Mutating a nanobody against an acetyltransferase from Veronia

Target, the Veronia acetyltransferase: MQFVPVDLSRHLSLCLGFRKDAYQLSFGHTEGFDEDITKNWYQAISTHPDVGFYLVMNKGECIGQVEFRNALEDHEGVLFGHINLLYLIPEYRHKGLGEQLQQYALNAFKARGCKKATLRFYWNNTGGKKFYQKHGWRPVGHEGPKGQLMELFLDTWPS

Starting nanobody, numbered sequentially rather than by an antibody scheme: QVQLVESVGGLVQPGDSLRLSCAASGPTSRIQAMAWFRQVPGKEREFVSHIDSLGIILYADSVEGRFTISRDSAKRTVYLQMNTLAPEDTAAYYCAADLGGFWWFNLADAFDSWGQGTLVTVSS

The predicted pose of the binder on its target:
Amino acid sequence: MQFVPVDLSRHLSLCLGFRKDAYQLSFGHTEGFDEDITKNWYQAISTHPDVGFYLVMNKGECIGQVEFRNALEDHEGVLFGHINLLYLIPEYRHKGLGEQLQQYALNAFKARGCKKATLRFYWNNTGGKKFYQKHGWRPVGHEGPKGQLMELFLDTWPS
Amino acid sequence: QVQLVESVGGLVQPGDSLRLSCAASGPTSRIQAMAWFRQVPGKEREFVSHIDSLGIILYADSVEGRFTISRDSAKRTVYLQMNTLAPEDTAAYYCAADLGGFWWFNLADAFDSWGQGTLVTVSS
């Protein structure tokens, strides 16, 4: 499995398709998915040094996408990373491959000196909830109508 | 609970400028993005602009080039500079905060905290 930087001149349509499917998984529909805003976001992050934006390749096939924001700082000055997206196409789900996507993001956070990672799972993504709980993620704050913010402390997390 | 307070809006003429502010208080350390939305009575809230914790900025197409979002150094106050206002910009403007890094920032449902709204009226 390889993580290849997205090249928007070649990969934009593929990334939009994956993100739309991720929208469907998060909300159970795609009514609010805005392709133009998503394109503008990808253009904004494609050159940002603190954003990870990768395709997941397996034996020459693109099977997913990883997006994360690195070296964020909370109010107390603690560095953290936030996972925006760990996406696999349907054929590659539920085969233990999600751990490799998580490992890639968390290693990137550790390399930048982050002390913790955060993410949000959404209510329609019950497989994601079980996965994150299994890997030591803990809830932060109140559950909301859209899902649950989670955190993981990196100083105790081995690869 | 994060609380958001918008500045007073106003009544202006076409072509005028107006600056809105939104101050956040409470557990603001969890704010990952702040945004402006607007709403005309009888319509859904419409995305206007967004700024996230990395300083990445997005605008709705209808306001790009005329509106500018910015924030103070403490990242607790966000501003919306509205230039070249037209009657179609008349709306209630709302500040919103995303506490959980919600990626779908153009959706009102993405935001955890909201201001009370402030009316901007541009004469026709």

All structures and outcomes here are computed predictions, and none has been tested by experiment.

Variant 1. L54I+F102W changes two loops of the starting design, our first reference. Leu54 in CDR2 lies against the target's His48, Asp50, Arg69 and Leu72, while Phe102 in CDR3 meets its Phe27, Tyr122 and Lys146. Predicted affinity is lower. Ile54 makes a backbone hydrogen bond to His48 but gives up Asp50 and Leu72, Trp102 trades Phe27 for Arg120 and Gly147, and the nanobody's Trp103 leaves the target's Trp41. Isoleucine may cover its patch less well than leucine, or the larger ring may disturb CDR3. Both mutations are dropped.

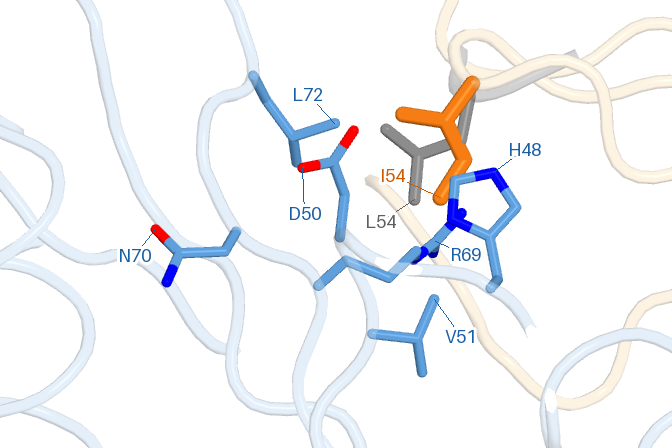
L54I beside the target's His48, Asp50, Arg69 and Leu72, with the old side chain in gray, the new one in orange and target residues in blue. Only one of the repeated predictions is pictured each time, with dashes for its possible hydrogen bonds; the text counts only contacts that most of the models share.

Variant 2. I56Y+D112W replaces Ile56 in CDR2, which rests on the target's Trp41 and His48, and Asp112 in CDR3, which forms salt bridges with its Arg120 and Lys146. The pair is predicted to be severely damaging. The variant has no reliable placement on the target, so there are no new contacts to read. Tryptophan cannot supply a negative charge and tyrosine may be too bulky at 56, but the two effects cannot be separated.

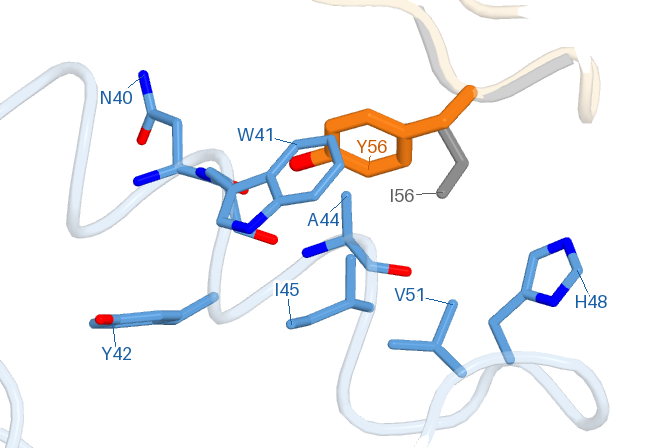
I56Y laid onto the earlier design's pose, near the target's Trp41, Ala44, Ile45 and His48.

Variant 3. I56V+L58Y shortens Ile56, beside the target's Trp41 and His48, and enlarges the nearby Leu58, which contacts its Asn40 and Trp41. This variant is predicted to bind much more weakly. Val56 only grazes Trp41, Ala44 and Ile45, and Tyr58 hydrogen-bonds to Asn40 and reaches Ile37 but leaves Trp41. Further off, the nanobody loses hydrogen bonds to Arg69 and His82, and its Arg30 comes near the like-charged Lys116 of the target. My reading is that both positions loosen their hold on Trp41 and the nanobody shifts.

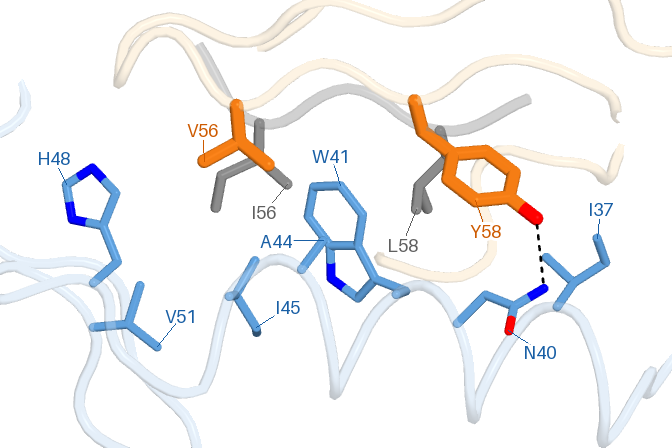
I56V+L58Y with the target's Ile37, Asn40, Trp41 and His48.

Variant 4. L54I+I56M alters the two CDR2 residues that share the target's His48, with Leu54 also touching Asp50, Arg69 and Leu72, and Ile56 touching Trp41. Predicted affinity decreases sharply. Ile54 keeps only His48 and Leu72, and the nanobody's Trp104 loses the target's Phe33. Met56 actually adds Ala44 and Ile45, so touching more residues is no guarantee of a better fit. The flexibility of methionine may be a cost, though the contacts do not fully explain so large a drop.

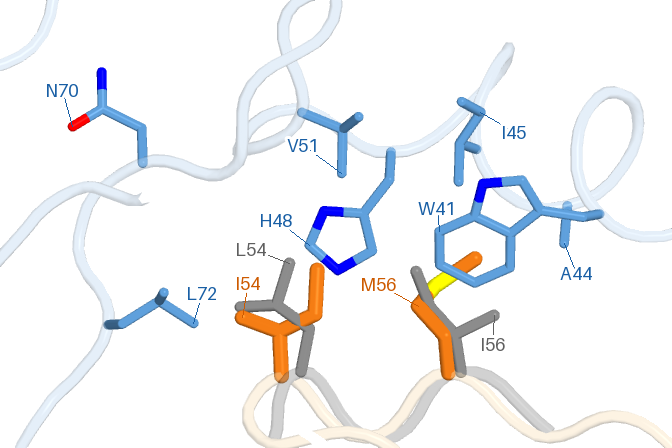
L54I+I56M near the target's Trp41, Ala44, Ile45, His48 and Leu72.

Variant 5. L99I swaps isomers at a CDR3 position that only brushes the target's Arg120 and Leu149. Predicted affinity is higher, and this becomes the reference. Ile99 has no persistent contact with the target. Elsewhere, the nanobody's Arg30 gains the target's His75, and its Gln32 loses a hydrogen bond to Arg69. These contacts do not explain the gain. Possibly the β-branched side chain favors a useful shape of the loop.

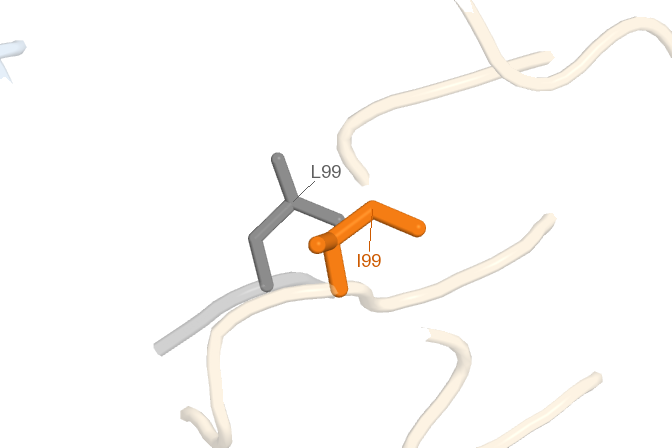
L99I, with no target residue close enough to be drawn.

Variant 6. Q32L+G101W starts from the new reference, where Gln32 in CDR1 skims the target's Leu72, Glu73 and Phe80, and Gly101 in CDR3 makes a backbone hydrogen bond to its Arg120. The variant is predicted to bind more weakly. Leu32 finds no lasting partner, while Trp101 lies against His82 without the bond to Arg120, which the nanobody's Phe102 now touches. A large, rigid ring may pull the backbone out of position, although losing the polar glutamine could matter too.

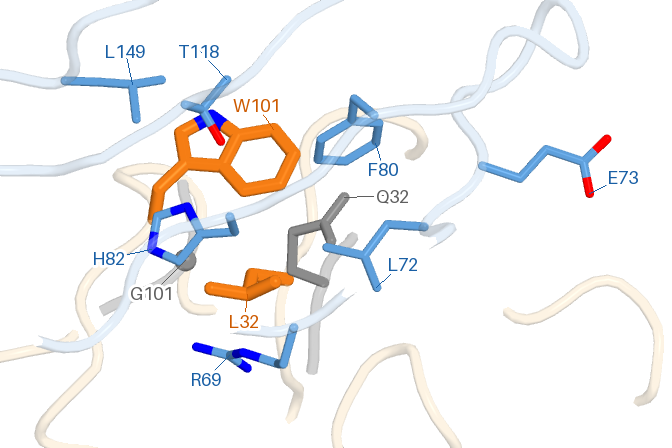
Q32L+G101W with the target's Leu72, Glu73, Phe80 and His82.

Variant 7. L54P+F102P puts proline into two loops. In the reference, Leu54 has a backbone hydrogen bond to the target's His48 as well as contacts with Asp50, Arg69 and Leu72, and Phe102 rests against Tyr122 and Lys146. Predicted affinity is far lower. Pro54 loses His48 and Asp50, and Pro102 loses Lys146. A salt bridge gained between the nanobody's Asp112 and the target's Arg120 does not compensate. Proline is short, restricts the backbone and has no amide hydrogen, any of which could hurt at either site.

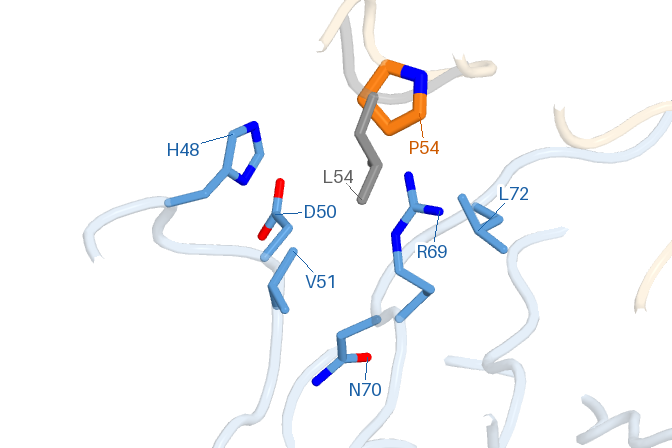
L54P beside the target's His48, Asp50, Arg69 and Leu72.

Variant 8. I56F+L107V enlarges Ile56, now touching the target's Trp41, Ile45 and His48, and trims Leu107 in CDR3, which touches its Tyr23 and Gly32. The combination is predicted to be strongly damaging. Phe56 picks up Ala44 but loses Trp41, and Val107 keeps only Tyr23. The neighboring Leu54 also loses its hydrogen bond to His48 and its contact with Asp50. That suggests the ring pushes CDR2 out of place, though the shorter side chain at 107 may contribute.

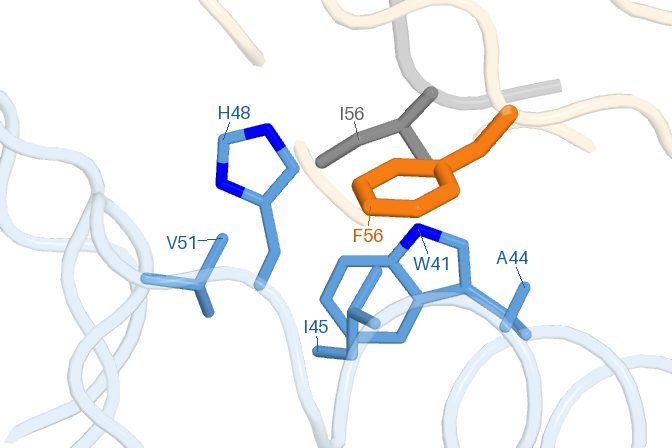
I56F among the target's Trp41, Ala44, Ile45 and His48.

Variant 9. F102Y adds a hydroxyl to the CDR3 ring that lies against the target's Tyr122 and Lys146. The mutation is predicted to be tolerated, with essentially no change, and the reference keeps Phe102. Tyr102 gives up both contacts and makes only glancing ones with Arg69 and His82. Apparently this particular packing is dispensable, at least while the residue stays aromatic and uncharged.

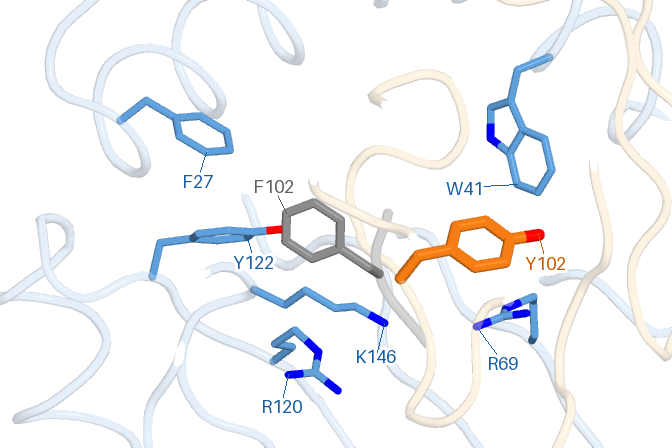
F102Y with the target's Arg69, Arg120, Tyr122 and Lys146.

Variant 10. F102K replaces the same ring, next to the target's Tyr122 and Lys146, with a flexible, positively charged chain. Here predicted affinity decreases greatly. Lys102 hardly reaches Tyr122, and the nanobody's Gly100 loses a backbone hydrogen bond to Arg120, although some contacts are gained elsewhere. Since tyrosine shed the same packing at no predicted cost, lost contact at 102 is an unlikely explanation by itself. More plausibly, lysine is repelled by the target's Arg120 and Lys146, or the loop needs a ring for support.

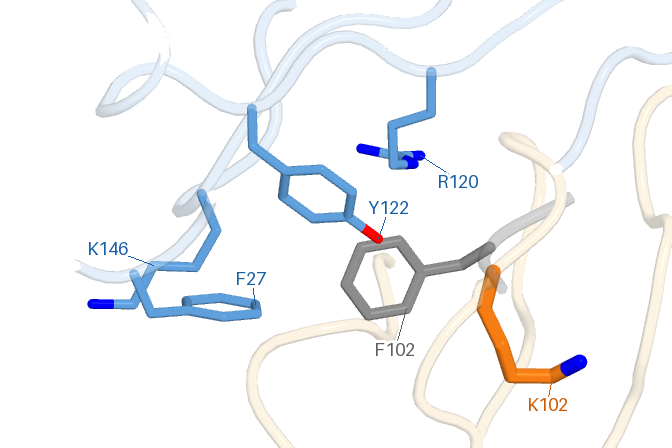
F102K near the target's Phe27, Arg120, Tyr122 and Lys146.

Variant 11. S29I+I56Y changes Ser29 in CDR1, which touches the target's His75, together with Ile56, set against its Trp41, Ile45 and His48. The variant is predicted to bind far more weakly. As in variant 2, no dependable binding arrangement emerges. Tyr56 is common to both, which makes crowding at that position the natural suspect, but it is not tested alone and Ile29 cannot be cleared.

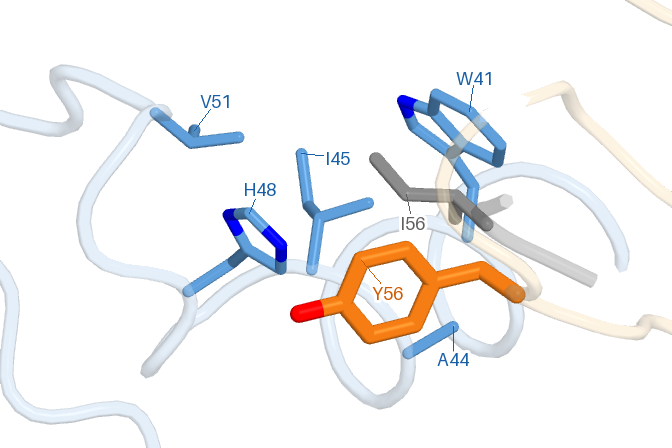
I56Y with the target's Trp41, Ala44, Ile45 and His48.

Variant 12. G101L+W103E reworks the middle of CDR3. Gly101 has its backbone hydrogen bond to the target's Arg120, and Trp103 contacts Arg19, Trp41, Tyr42 and Asn84. The pair is predicted to be advantageous and is carried forward as the reference. Leu101 reaches Phe80 and His82 while keeping the bond to Arg120, which Trp101 did not manage. Glu103 stays beside Asn84 and hydrogen-bonds to His82 and Tyr122, and the nanobody's Gln32 gains a bond to the backbone of Glu73. Leucine probably fills space that glycine left empty, and glutamate finds polar partners, but neither can be credited alone.

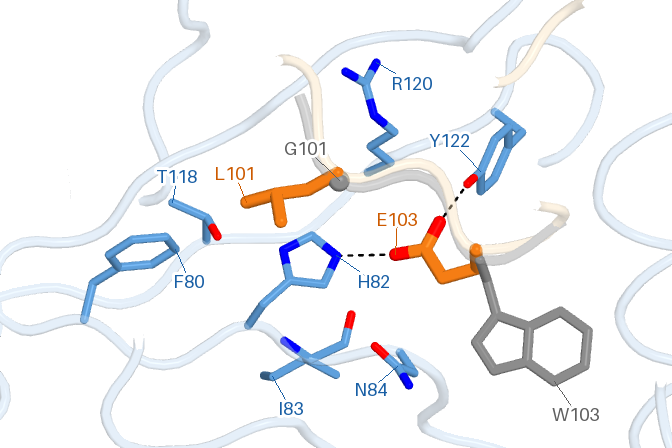
G101L+W103E with the target's Phe80, His82, Asn84, Arg120 and Tyr122.

Variant 13. L58G removes the side chain that sits against the target's Asn40 and Trp41. Predicted affinity is lower than that of the new reference. Gly58 makes no stable contact, the nanobody's Ile56 also loses Trp41, and its Tyr59 and Leu101 lose backbone hydrogen bonds to Asn40 and Arg120, respectively. Polar contacts gained elsewhere, including a salt bridge from its Asp52 to the target's Arg69, do not make up the difference. Leu58 thus seems both to cover Trp41 and to help seat its neighbors.

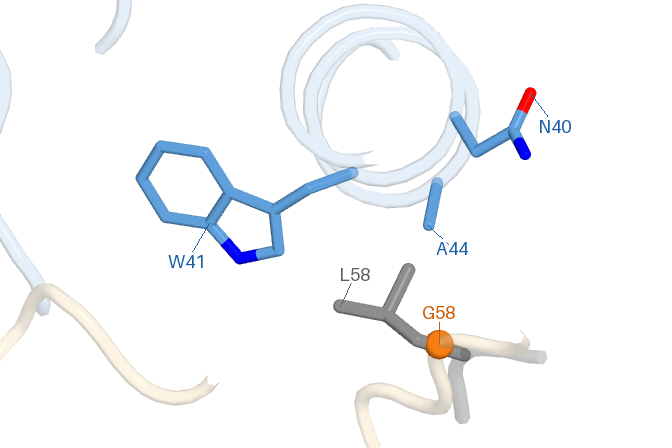
L58G beside the target's Asn40, Trp41 and Ala44.

Variant 14. G100S adds a small polar side chain to a CDR3 glycine whose backbone hydrogen-bonds to the target's Arg120. Predicted affinity is about the same, so Gly100 stays. Ser100 preserves that bond and adds one to Lys146. The new bond may be worth little because both groups could bond to water just as well.

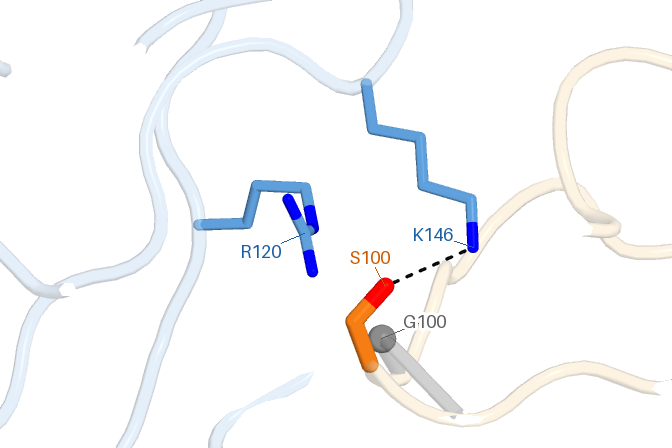
G100S with the target's Arg120 and Lys146.

Variant 15. E103I+N106Y replaces two CDR3 residues. Glu103 hydrogen-bonds to the target's His82 and Tyr122 and touches Asn84, while Asn106 touches Ile37. Predicted affinity increases, and both mutations are kept. Ile103 gives up the hydrogen bonds and fits against Arg19, Asn84 and Leu85. Tyr106 keeps Ile37 and extends to Asp34, hydrogen-bonding to its backbone. The nanobody's Leu101, Leu107 and Asp109 also gain the target's Arg69, Phe27 and Pro145, respectively, though its Phe102 leaves Tyr122. Isoleucine may be cheaper to bury than a carboxylate, and tyrosine covers more surface than asparagine, but their shares of the gain are unknown.

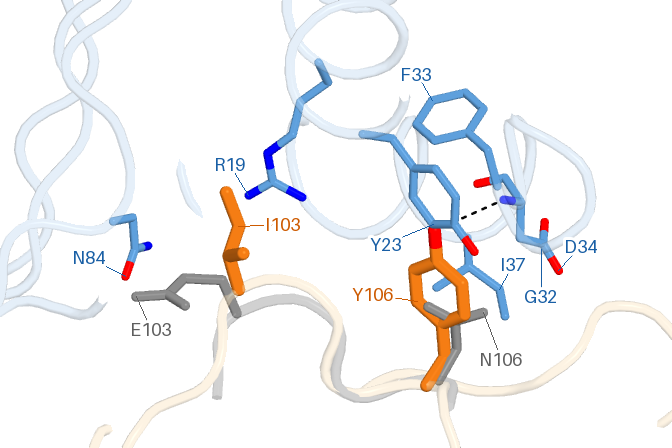
E103I+N106Y with the target's Arg19, Asp34, Ile37 and Asn84.

Variant 15 is the best design overall. It differs from the start by L99I+G101L+W103I+N106Y, all in CDR3, and is predicted to bind much more tightly, with a confidently modelled interface.

Final nanobody: QVQLVESVGGLVQPGDSLRLSCAASGPTSRIQAMAWFRQVPGKEREFVSHIDSLGIILYADSVEGRFTISRDSAKRTVYLQMNTLAPEDTAAYYCAADIGLFIWFYLADAFDSWGQGTLVTVSS

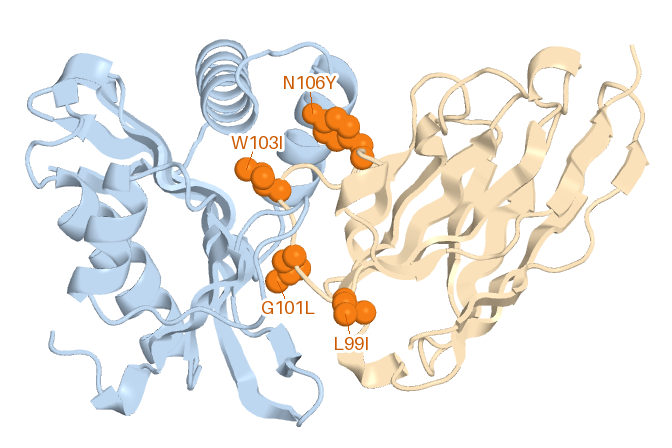
The final complex, with the target in pale blue, the nanobody in pale orange and the side chains that differ from the start as orange spheres.

The predictions favor a binder that keeps three aliphatic side chains in CDR2: Leu54 against the target's His48, Asp50, Arg69 and Leu72, and Ile56 and Leu58 against its Trp41. Every variant that changes one of them has lower predicted affinity, although only position 58 is tested alone.

In CDR3, they favor isoleucine at 99, a glycine or serine at 100, and phenylalanine or tyrosine at 102. Medium-sized hydrophobic residues appear to suit 101, by the target's Phe80 and His82, and 103, by its Arg19, Asn84 and Leu85, as does tyrosine at 106, by its Asp34 and Ile37. Those three preferences come from paired mutations. The nanobody's Trp104, against Arg19, Ala22, Tyr23, Phe27 and Phe33, and its Phe105, against Ile37 and Trp41, look central but are never varied. Its Asp98 and Asp112 balance the charge of the target's Lys146.

The predictions argue most directly against lysine at 102, close to the target's basic residues, and against removing the side chain at 58. With less certainty, they also disfavor aromatic rings at 56, tryptophan at 101, proline at 54 or 102, and giving up the acid at 112.